# A two-sided antibody grip on a mycobacterial polyketide cyclase

## The surface under the antibody

The target is a polyketide cyclase from Mycobacteriaceae. The binder, an antibody Fv, covers a patch where a helix (Asp12 to Phe20) lies near strands carrying Arg36, Ile41, Leu42, Ala66, Glu70 and Arg72. The patch mixes greasy side chains with charges of both signs. Every structure here is modelled, and every reported effect rests on an interface score from a structure prediction model, not on a measurement.

Target sequence: MSTSGSGDEITDEDLRQVVFGDLEVPSDAVVGEWVRTPHGILRDLTFSPIYEEPGVGTVELLGQQAQNGEIRYGVRINVNGDVSTELASLIRAAIADTVSNAESLNGESAP

Starting design: VH: EVQLQESGTELVKPGASVKISCKASGYTFTNYDMHWVKQRPEQGLEWIGYIYPKTGRTKYNEKFKVKATLTADQSSSTAYMQLNSLTSEDSAVYFCKRSGNFDDYLDYWGQGTTLTVSS VL: DIELTQSPSSLSASLGGKVTITCKASQDIYKGLGWYQHKPGKGPRLLIHYANILQPGIPSRFRGSGSGRDYSFSISNLEGGDIATYYCLQDFLLRTFGGGTKLEIK

Predicted structure:
């Protein structure tokens, strides 16, 4: 029986060869596993949601880090079902705040 | 349009040093790694190393770690490779190549710099 | 250090034919392998990345496959413009080129 699953997971030994141990991450990030993708070897960084309502959804900042230490920030929006216009307005504000934060961190917003 | 413009052909003596440049335009220079590749007819292509201009981070092929030094100047959007203690083995065409870490499939090369080391 | 063993070092084939080039890595590279075409006087051109993904504008007669350590590249319906040297490149751990394959068409 193979100790690996049916997928082509990168072994921990191989990962140590390609992960630079001196890469910094934001102190408040939850750090995901390194994954080989068609676009490179990347890992996800997740943060506490700016909006979270159980049974409704979340709006959160998402980061993706490359092997050279570069991080690109984006927004993860997970909203399920119908919401009132008042709740939708709160979600819209949370999205706007998160987008502004991501743009600032990426160096895309005005100084 | 992405363009990488390398410095011109160099003729140098053994033992000297040379600094090859690669001027980037058409994109945000600091967002991409710059790689260097050596080409000789009988030895093919060899990867030398890269620099990430935003931080100055470098990684080298161990074979070139002493031979080559990679730097970048953000203000002029120019990457540099210095080759030291030149010998005839360093005679080659040297390419710069932009590489993304989030769009790895994009393929942009400079035109190449021919270096000739002779007495 | 990851080594790539590219075979054969040279090929001769007829117009309209098919050729296959192989590349074997010294360790698993998790499909971190590209195929380049290099013609004298020009910079290398990426044809295929991530083992089997064709670059935009590259015709489907160019194909790549493989996983783990073992990769292959083929060109069908050979044309005169395919005369070149072809290289594999691994990008899993830094970068390593294969030794190259010189293709002639007679």
């Amino acid at each position: 029986m193979s100790t690996s699953g049916s997928g082509d997971e990168i072994t921990d030994e191989d990962l140590r060869q390609v992960v630079f141990g001196d890469l910094e991450v934001p102190s408040d990030a939850v750090v995901g596993e390194w994954v080989r993708t068609p676009h490179g070897i990347l890992r996800d960084l997740t943060f506490s949601p700016i909006y979270e309502e159980p049974g409704v959804g979340t709006v959160e900042l998402l980061g993706q880090q490359a092997q050279n230490g570069e991080i690109r920030y984006g927004v993860r929006i997970n909203v399920n079902g119908d919401v009132s216009t008042e709740l939708a307005s709160l979600i819209r504000a949370a999205i706007a705040d998160t987008v502004s934060n991501a743009e600032s961190l990426n160096g895309e917003s005005a100084p | 349009e992405v363009q990488l413009q390398e410095s011109g052909t160099e003729l140098v003596k053994p033992g000297a040093s040379v600094k090859i440049s690669c001027k980037a335009s058409g994109y945000t220079f600091t967002n991409y790694d710059m790689h260097w590749v050596k080409q000789r007819p009988e030895q093919g292509l060899e990867w030398i190393g890269y620099i990430y201009p935003k931080t100055g981070r470098t990684k080298y092929n161990e074979k070139f770690k002493v031979k080559a030094t990679l730097t970048a100047d953000q203000s002029s959007s120019t990457a540099y490779m210095q080759l030291n203690s030149l010998t005839s083995e360093d005679s080659a065409v040297y390419f710069c190549k932009r590489s993304g870490n989030f769009d790895d499939y994009l393929d942009y090369w400079g035109q190449g710099t021919t270096l000739t080391v002779s007495s | 250090d990851i080594e790539l063993t590219q075979s054969p070092s040279s090929l001769s084939a007829s117009l309209g034919g098919k050729v296959t080039i192989t590349c074997k890595a010294s360790q698993d590279i998790y499909k971190g392998l590209g195929w380049y075409q290099h013609k004298p006087g020009k910079g290398p051109r990426l044809l295929i990345h991530y083992a089997n993904i064709l670059q935009p504008g590259i015709p489907s007669r160019f194909r790549g496959s493989g996983s783990g350590r073992d990769y292959s590249f083929s060109i069908s319906n050979l044309e005169g413009g395919d005369i070149a040297t072809y290289y594999c490149l691994q990008d899993f751990l830094l970068r390593t080129f294969g030794g190259g394959t010189k293709l002639e068409i007679k």

Residues are numbered sequentially along each chain. At the start, heavy-chain Phe102 packs across target Leu42, Ala66 and Ile71, while heavy-chain Asp33 hydrogen-bonds to Asn68. Light-chain Phe92 sits against target Ile10, Val18 and Ile41, and light-chain Asp91 forms a salt bridge with Arg36.

## The CDR3 loops at the center

The first mutant combines heavy-chain N101R with light-chain L93P/R95H, and it is expected to be a stronger binder than the start. Heavy-chain Asn101 packs on target Ala66; Arg101 instead forms a salt bridge with Glu70, a sensible pairing of opposite charges. Light-chain Pro93 keeps contact with Val18 and reaches Phe20, while residue 95 has no steady contact before or after. The gain belongs to the set, which becomes the working design.

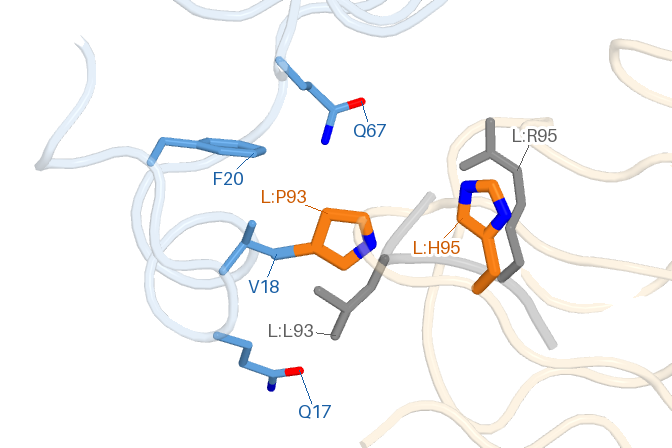
Light-chain L93P/R95H beside target Gln17, Val18, Phe20 and Gln67, with the old side chains gray, the new ones orange and the target's residues blue. The close-ups each come from a single predicted structure, whose polar contacts are dashed; only those that persist from model to model count as bonds in the text.

Next come heavy-chain F102W/Y105F with light-chain Y50K/F92Y. This mutant is inferior by the score, and by a wide margin. In the working design, heavy-chain Phe102 packs on target Leu42 and Ala66, heavy-chain Tyr105 hydrogen-bonds to His39, light-chain Tyr50 covers Arg36, Thr37 and Pro38, and light-chain Phe92 packs on Ile41. The model no longer places the mutant with confidence, so its contacts can't be read. One likely contributor is Lys50, which brings positive charge toward Arg36. The working design stands.

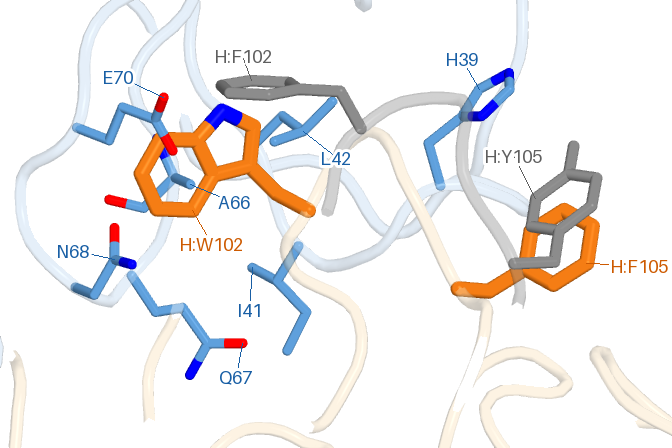
Heavy-chain F102W/Y105F laid onto the earlier design's pose, near target His39, Leu42, Ala66 and Glu70.

## Light-chain position 50 and the Arg36 strand

Heavy-chain Y50R/D103L is now joined to light-chain Y50H/D91E, and the mutant is expected to be a far weaker binder. Before the change, heavy-chain Tyr50 packs on target Asn68, heavy-chain Asp103 pairs with Arg72, and light-chain Asp91 pairs with Arg36. Leu103 cannot carry the charge that meets Arg72, which may hurt, but no reliable pose emerges and the mutations can't be separated. None is kept.

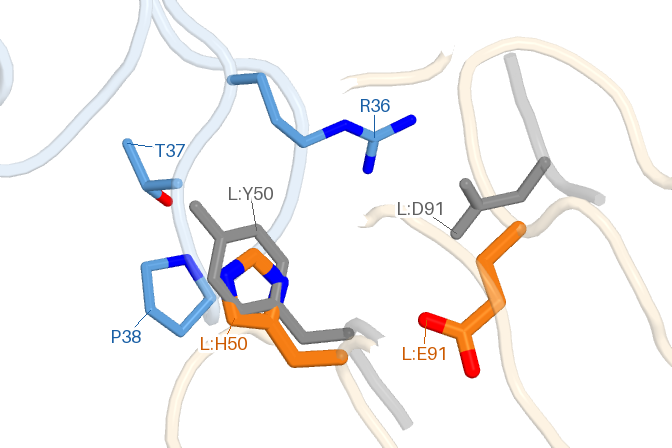
Light-chain Y50H/D91E laid onto the earlier design's pose, near target Arg36, Thr37 and Pro38.

Light-chain Y50P is tested alone. By the score it is far inferior to the working design, which is retained. Here a single mutation is enough to lose the confident pose. Tyr50 lays an aromatic ring over target Arg36, Thr37 and Pro38; proline is smaller and has no such ring, a probable reason for the loss.

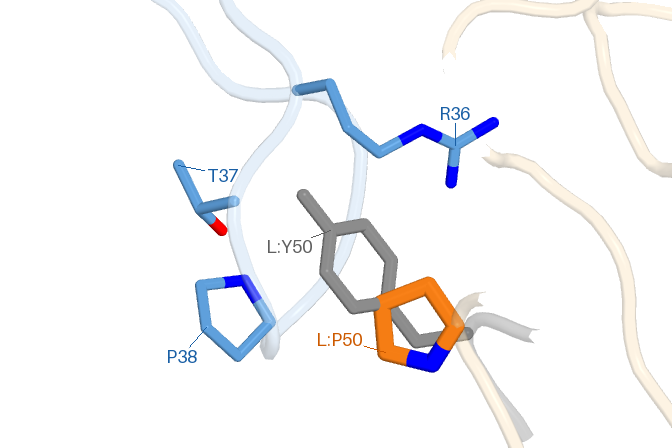
Light-chain Y50P near target Arg36, Thr37 and Pro38.

Heavy-chain R57L with light-chain Y50I/D91H makes the next mutant, again expected to be a much weaker binder. Heavy-chain Arg57 forms a salt bridge with target Asp22 and packs on Leu23 and Asn68; light-chain Asp91 pairs with Arg36. Leucine can't form the first salt bridge, and histidine lacks aspartate's negative charge for the second. That loss of charge pairing plausibly contributes, though the blame can't be divided. The working design is unchanged.

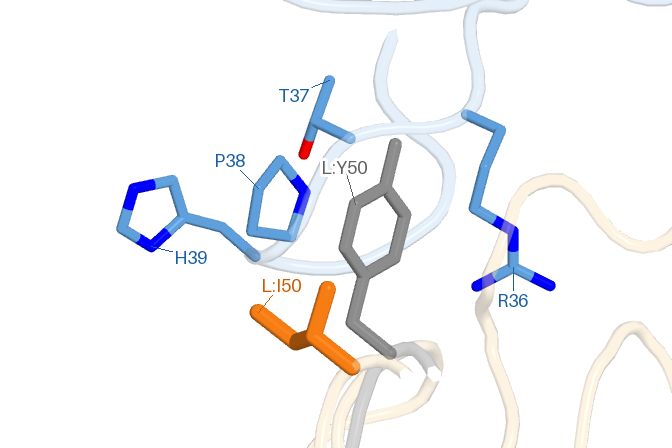
Light-chain Y50I laid onto the earlier design's pose, near target Arg36, Thr37, Pro38 and His39.

## CDR-L1 over the helix

Light-chain Y30R, a lone mutation, is superior by the score and enters the working design. The contacts don't readily say why. Tyr30 packs on target Ile10, Asp14 and Arg36 and hydrogen-bonds to Asp14, whereas Arg30 is left packing on Arg36 alone. The whole pose shifts, however, and light-chain Phe92 gains contact with Leu15 and Arg36, so the benefit may come from resettling elsewhere.

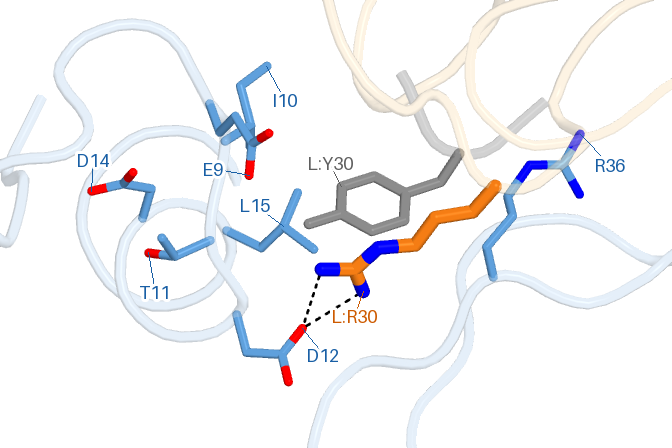
Light-chain Y30R near target Ile10, Asp12, Asp14, Leu15 and Arg36.

Heavy-chain R101H combined with light-chain R30Y/P93L/H95R returns the three light-chain positions to their starting residues. The mutant is expected to be a weaker binder, and the working design stays. Heavy-chain His101 packs on target Ala66 and Asn68 but gives up the salt bridge to Glu70, a likely cost. Light-chain Tyr30 recovers its hydrogen bond to Asp14, and Leu93 packs on Gln17, Val18 and Phe20; these contacts evidently don't compensate.

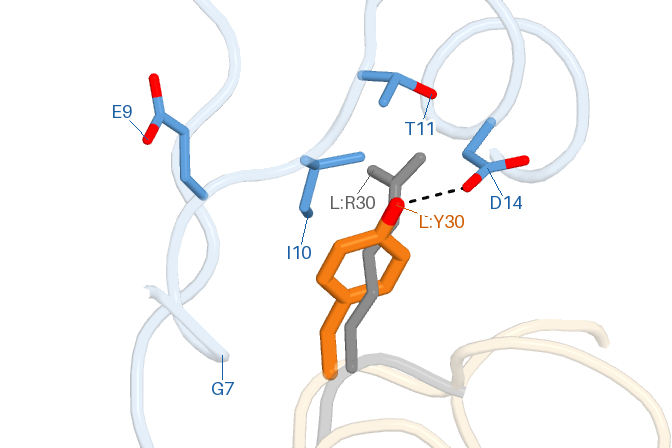
Light-chain R30Y, with the old binder laid onto the new pose, near target Ile10, Thr11 and Asp14.

## The heavy-chain rim

With heavy-chain N31D/D33T/Y105I, the mutant scores level with the working design, which is left as it was. Thr33 keeps the hydrogen bond to target Asn68 but not the packing there. Residue 31 only grazes Glu70 in either form, and Ile105 makes less of His39 than Tyr105 does. These contacts look peripheral, which would fit the flat result.

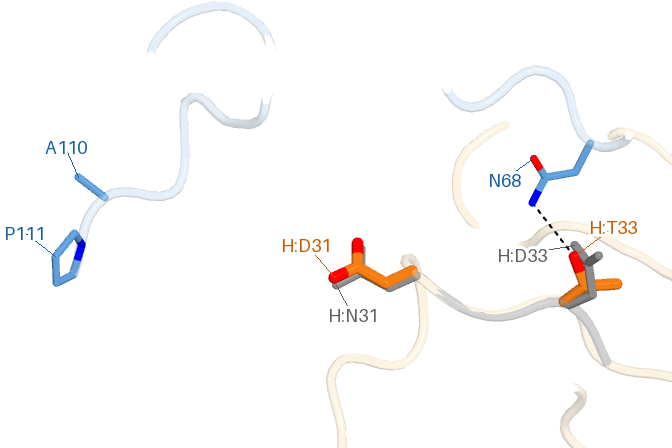
Heavy-chain D33T/N31D near target Asn68, Ala110 and Pro111.

## Position 50 again, and its partners

Light-chain Y50Q, made alone, is inferior by the score and isn't adopted. Gln50 gains a hydrogen bond to the backbone of target Thr37 but loses Tyr50's packing on Arg36, Thr37 and Pro38. Light-chain Ile53 also leaves Pro38, and heavy-chain Arg101 now lies near Arg72, a repulsive pairing of like charges that may add to the cost.

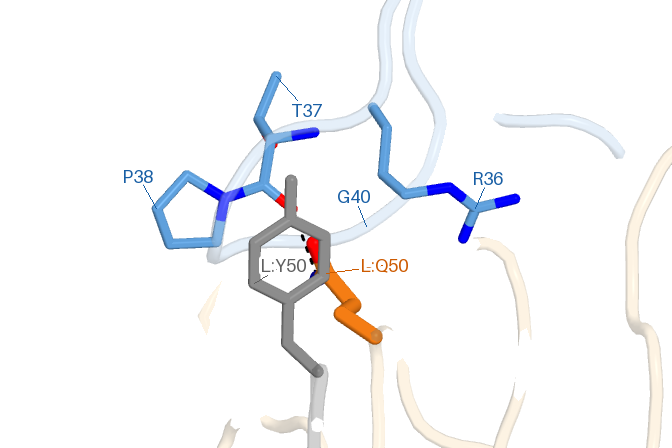
Light-chain Y50Q near target Arg36, Thr37, Pro38 and Gly40.

The same Y50Q returns with light-chain D91E and heavy-chain R101P/L106E. This mutant is expected to be a stronger binder than the working design and replaces it. Gln50 now hydrogen-bonds to target Arg36 as well as to the Thr37 backbone. Heavy-chain Pro101 gives up the salt bridge to Glu70, but heavy-chain Lys54 takes it over, and Tyr52 adds a hydrogen bond to Glu70. Glu91 no longer pairs with Arg36; its backbone bonds to Gln67. Since Y50Q alone loses ground, the gain seems to depend on its companions, possibly through removal of Arg101's charge.

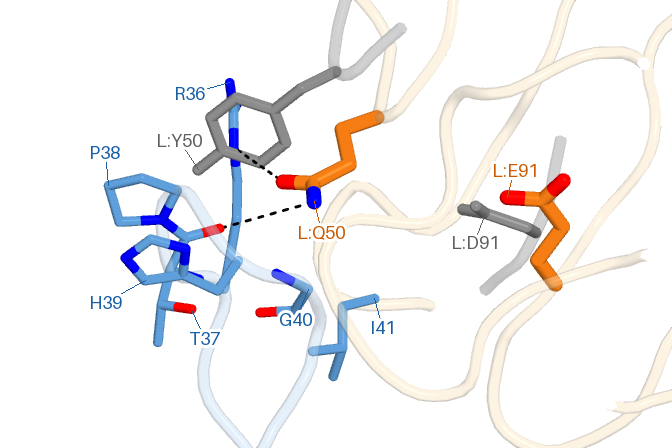
Light-chain Y50Q/D91E near target Arg36, Thr37, Pro38 and Ile41.

Heavy-chain Y52H/F102Y with light-chain K31D/Q50Y follows, and by the score it is inferior; the working design holds. Tyr102 hydrogen-bonds to backbone positions on target Gln64, Glu70 and Arg72 but no longer packs on Ile71. Light-chain Tyr50 regains Thr37 and Pro38, and Asp31 has no steady contact. The added hydroxyl of Tyr102 may sit less comfortably in a greasy setting, though four mutations are tangled together.

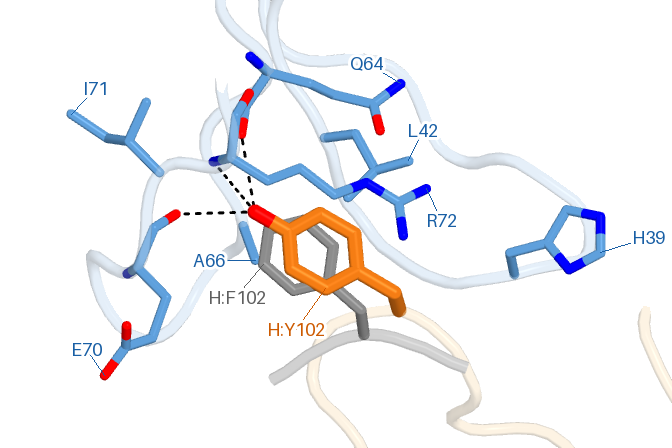
Heavy-chain F102Y near target Leu42, Ala66, Glu70, Ile71 and Arg72.

## The Asp22 clamp and the aromatic anchors

Heavy-chain R57P/K59G/F102Q is combined with light-chain F92K, and the mutant is expected to be a far weaker binder. In the working design, heavy-chain Arg57 and Lys59 both form salt bridges with target Asp22 and hydrogen-bond to the Val19 backbone. Light-chain Phe92 packs on Phe20, Trp34 and Ile41. Neither proline nor glycine can supply the lost positive charge, a reasonable explanation for part of the collapse. No confident pose survives, and nothing is carried forward.

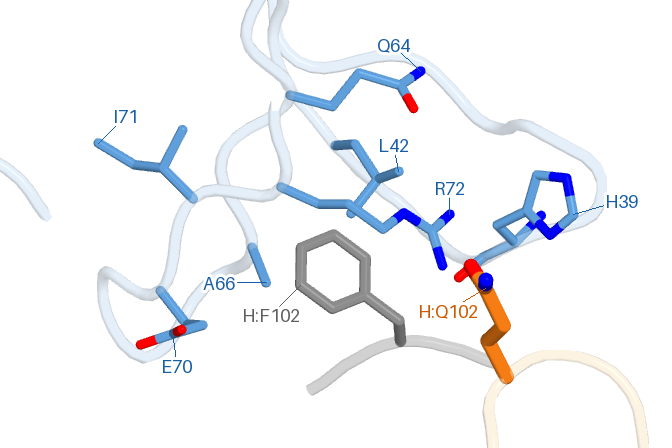
Heavy-chain F102Q laid onto the earlier design's pose, near target Leu42, Ala66, Ile71 and Arg72.

Light-chain F92I isolates one anchor. It is far inferior by the score, so Phe92 stays. Ile92 still packs on target Ile41 but loses Arg16, Phe20, Trp34 and Gln67. Isoleucine is greasy yet smaller and not aromatic, which probably leaves the site underfilled.

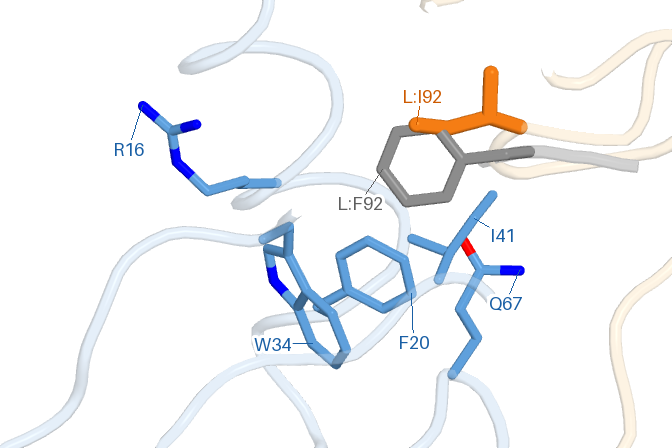
Light-chain F92I near target Arg16, Phe20, Trp34, Ile41 and Gln67.

Light-chain F92L, also alone, is likewise expected to be a much weaker binder, and the working design remains. Leu92 too holds on only to target Ile41. Greasiness by itself seems insufficient here; the breadth of an aromatic ring appears to matter.

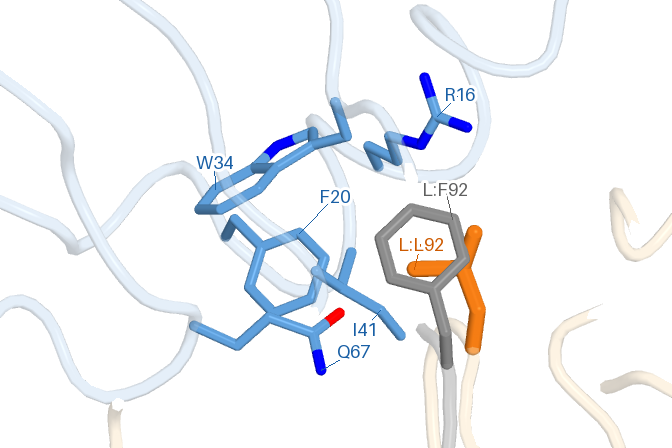
Light-chain F92L near target Arg16, Phe20, Trp34, Ile41 and Gln67.

Heavy-chain Y50E/D103E with light-chain G32K/F92W gives a mutant that falls far below the working design by the score and is set aside. Heavy-chain Asp103 pairs with target Arg72 and hydrogen-bonds to His39. Glu103 preserves the charge and Trp92 the aromaticity, but both are larger, so crowding is possible. Without a dependable pose, the cause stays open.

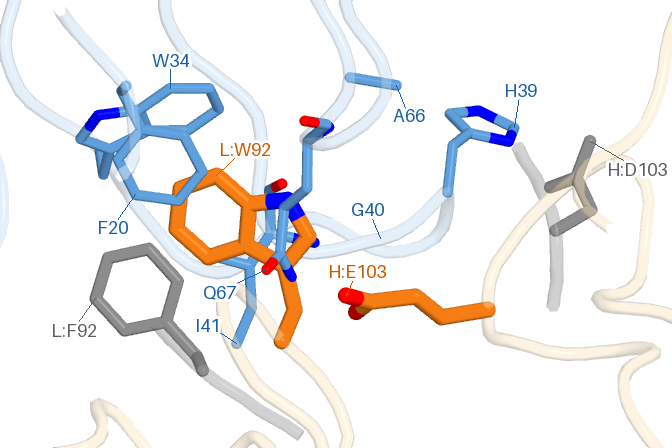
Light-chain F92W and heavy-chain D103E laid onto the earlier design's pose, near target Trp34, His39, Ile41 and Gln67.

Light-chain E91V stands alone, and it is expected to be a far weaker binder; Glu91 is retained. Val91 only brushes target Arg36, Ile41 and Gln67, and the backbone hydrogen bond to Gln67 disappears. Light-chain Arg30 also loses its bond to the Trp34 backbone. Losing a negative charge near Arg36 may contribute, but the contacts don't fully explain so large a drop.

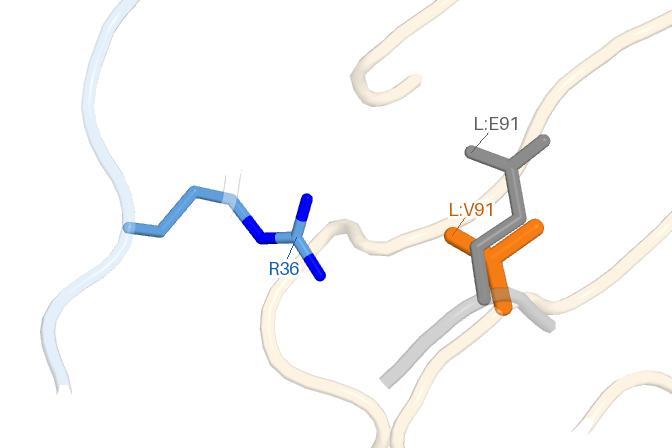
Light-chain E91V near target Arg36.

Heavy-chain R57V/K59L and light-chain Q27M/F92Y form the last mutant, which is far inferior by the score. The working design keeps its residues. Valine and leucine can't form the salt bridges to target Asp22, a likely part of the loss. Light-chain Gln27 normally packs on Asp12 and Leu15, and Tyr92 would bring a polar hydroxyl to Phe92's site. The model offers no trustworthy pose to apportion the damage.

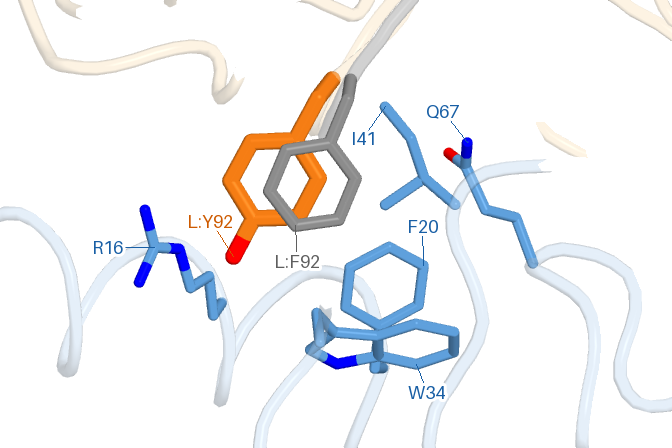
Light-chain F92Y laid onto the earlier design's pose, near target Arg16, Phe20, Trp34, Ile41 and Gln67.

The best design overall is therefore the mutant that brought in heavy-chain R101P/L106E and light-chain Y50Q/D91E on top of the earlier gains. It is predicted to be a far stronger binder than the start, with moderate confidence in its interface.

Final design: VH: EVQLQESGTELVKPGASVKISCKASGYTFTNYDMHWVKQRPEQGLEWIGYIYPKTGRTKYNEKFKVKATLTADQSSSTAYMQLNSLTSEDSAVYFCKRSGPFDDYEDYWGQGTTLTVSS VL: DIELTQSPSSLSASLGGKVTITCKASQDIRKGLGWYQHKPGKGPRLLIHQANILQPGIPSRFRGSGSGRDYSFSISNLEGGDIATYYCLQEFPLHTFGGGTKLEIK

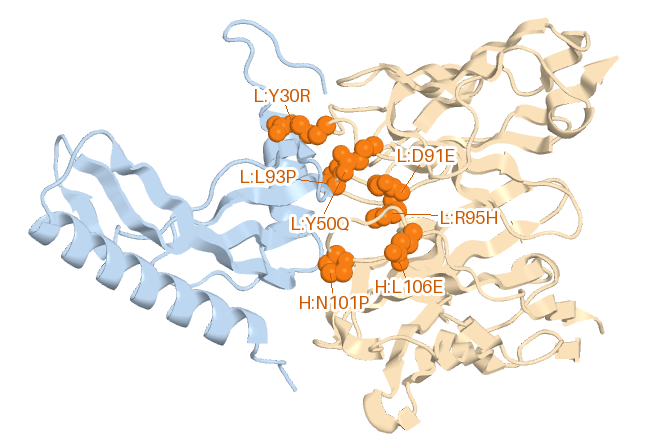
The whole final complex, with the target pale blue, the binder pale orange and the side chains that differ from the start shown as orange spheres.

## What this target wants from a binder

The predictions most clearly favor phenylalanine at light-chain 92, against target Phe20, Trp34 and Ile41. Isoleucine and leucine each fail alone; tyrosine, tryptophan and lysine fail only in company, so their own cost is less certain. Heavy-chain Phe102 looks like a second greasy anchor, but its replacements were never tested singly.

Around these anchors, charge should be matched. Positive side chains at heavy-chain 57 and 59 suit target Asp22, and aspartate at heavy-chain 103 suits Arg72 and His39, though these positions were changed only in groups. An acidic residue at light-chain 91 is favored near Arg36, and valine there is costly.

Light-chain 50 depends on context: tyrosine serves the earlier design, glutamine works with its later partners, and proline is to be avoided. Arginine at light-chain 30 is favored over tyrosine, for reasons the contacts leave unclear. Heavy-chain 31, 33 and 105 appear more forgiving, at least when changed together.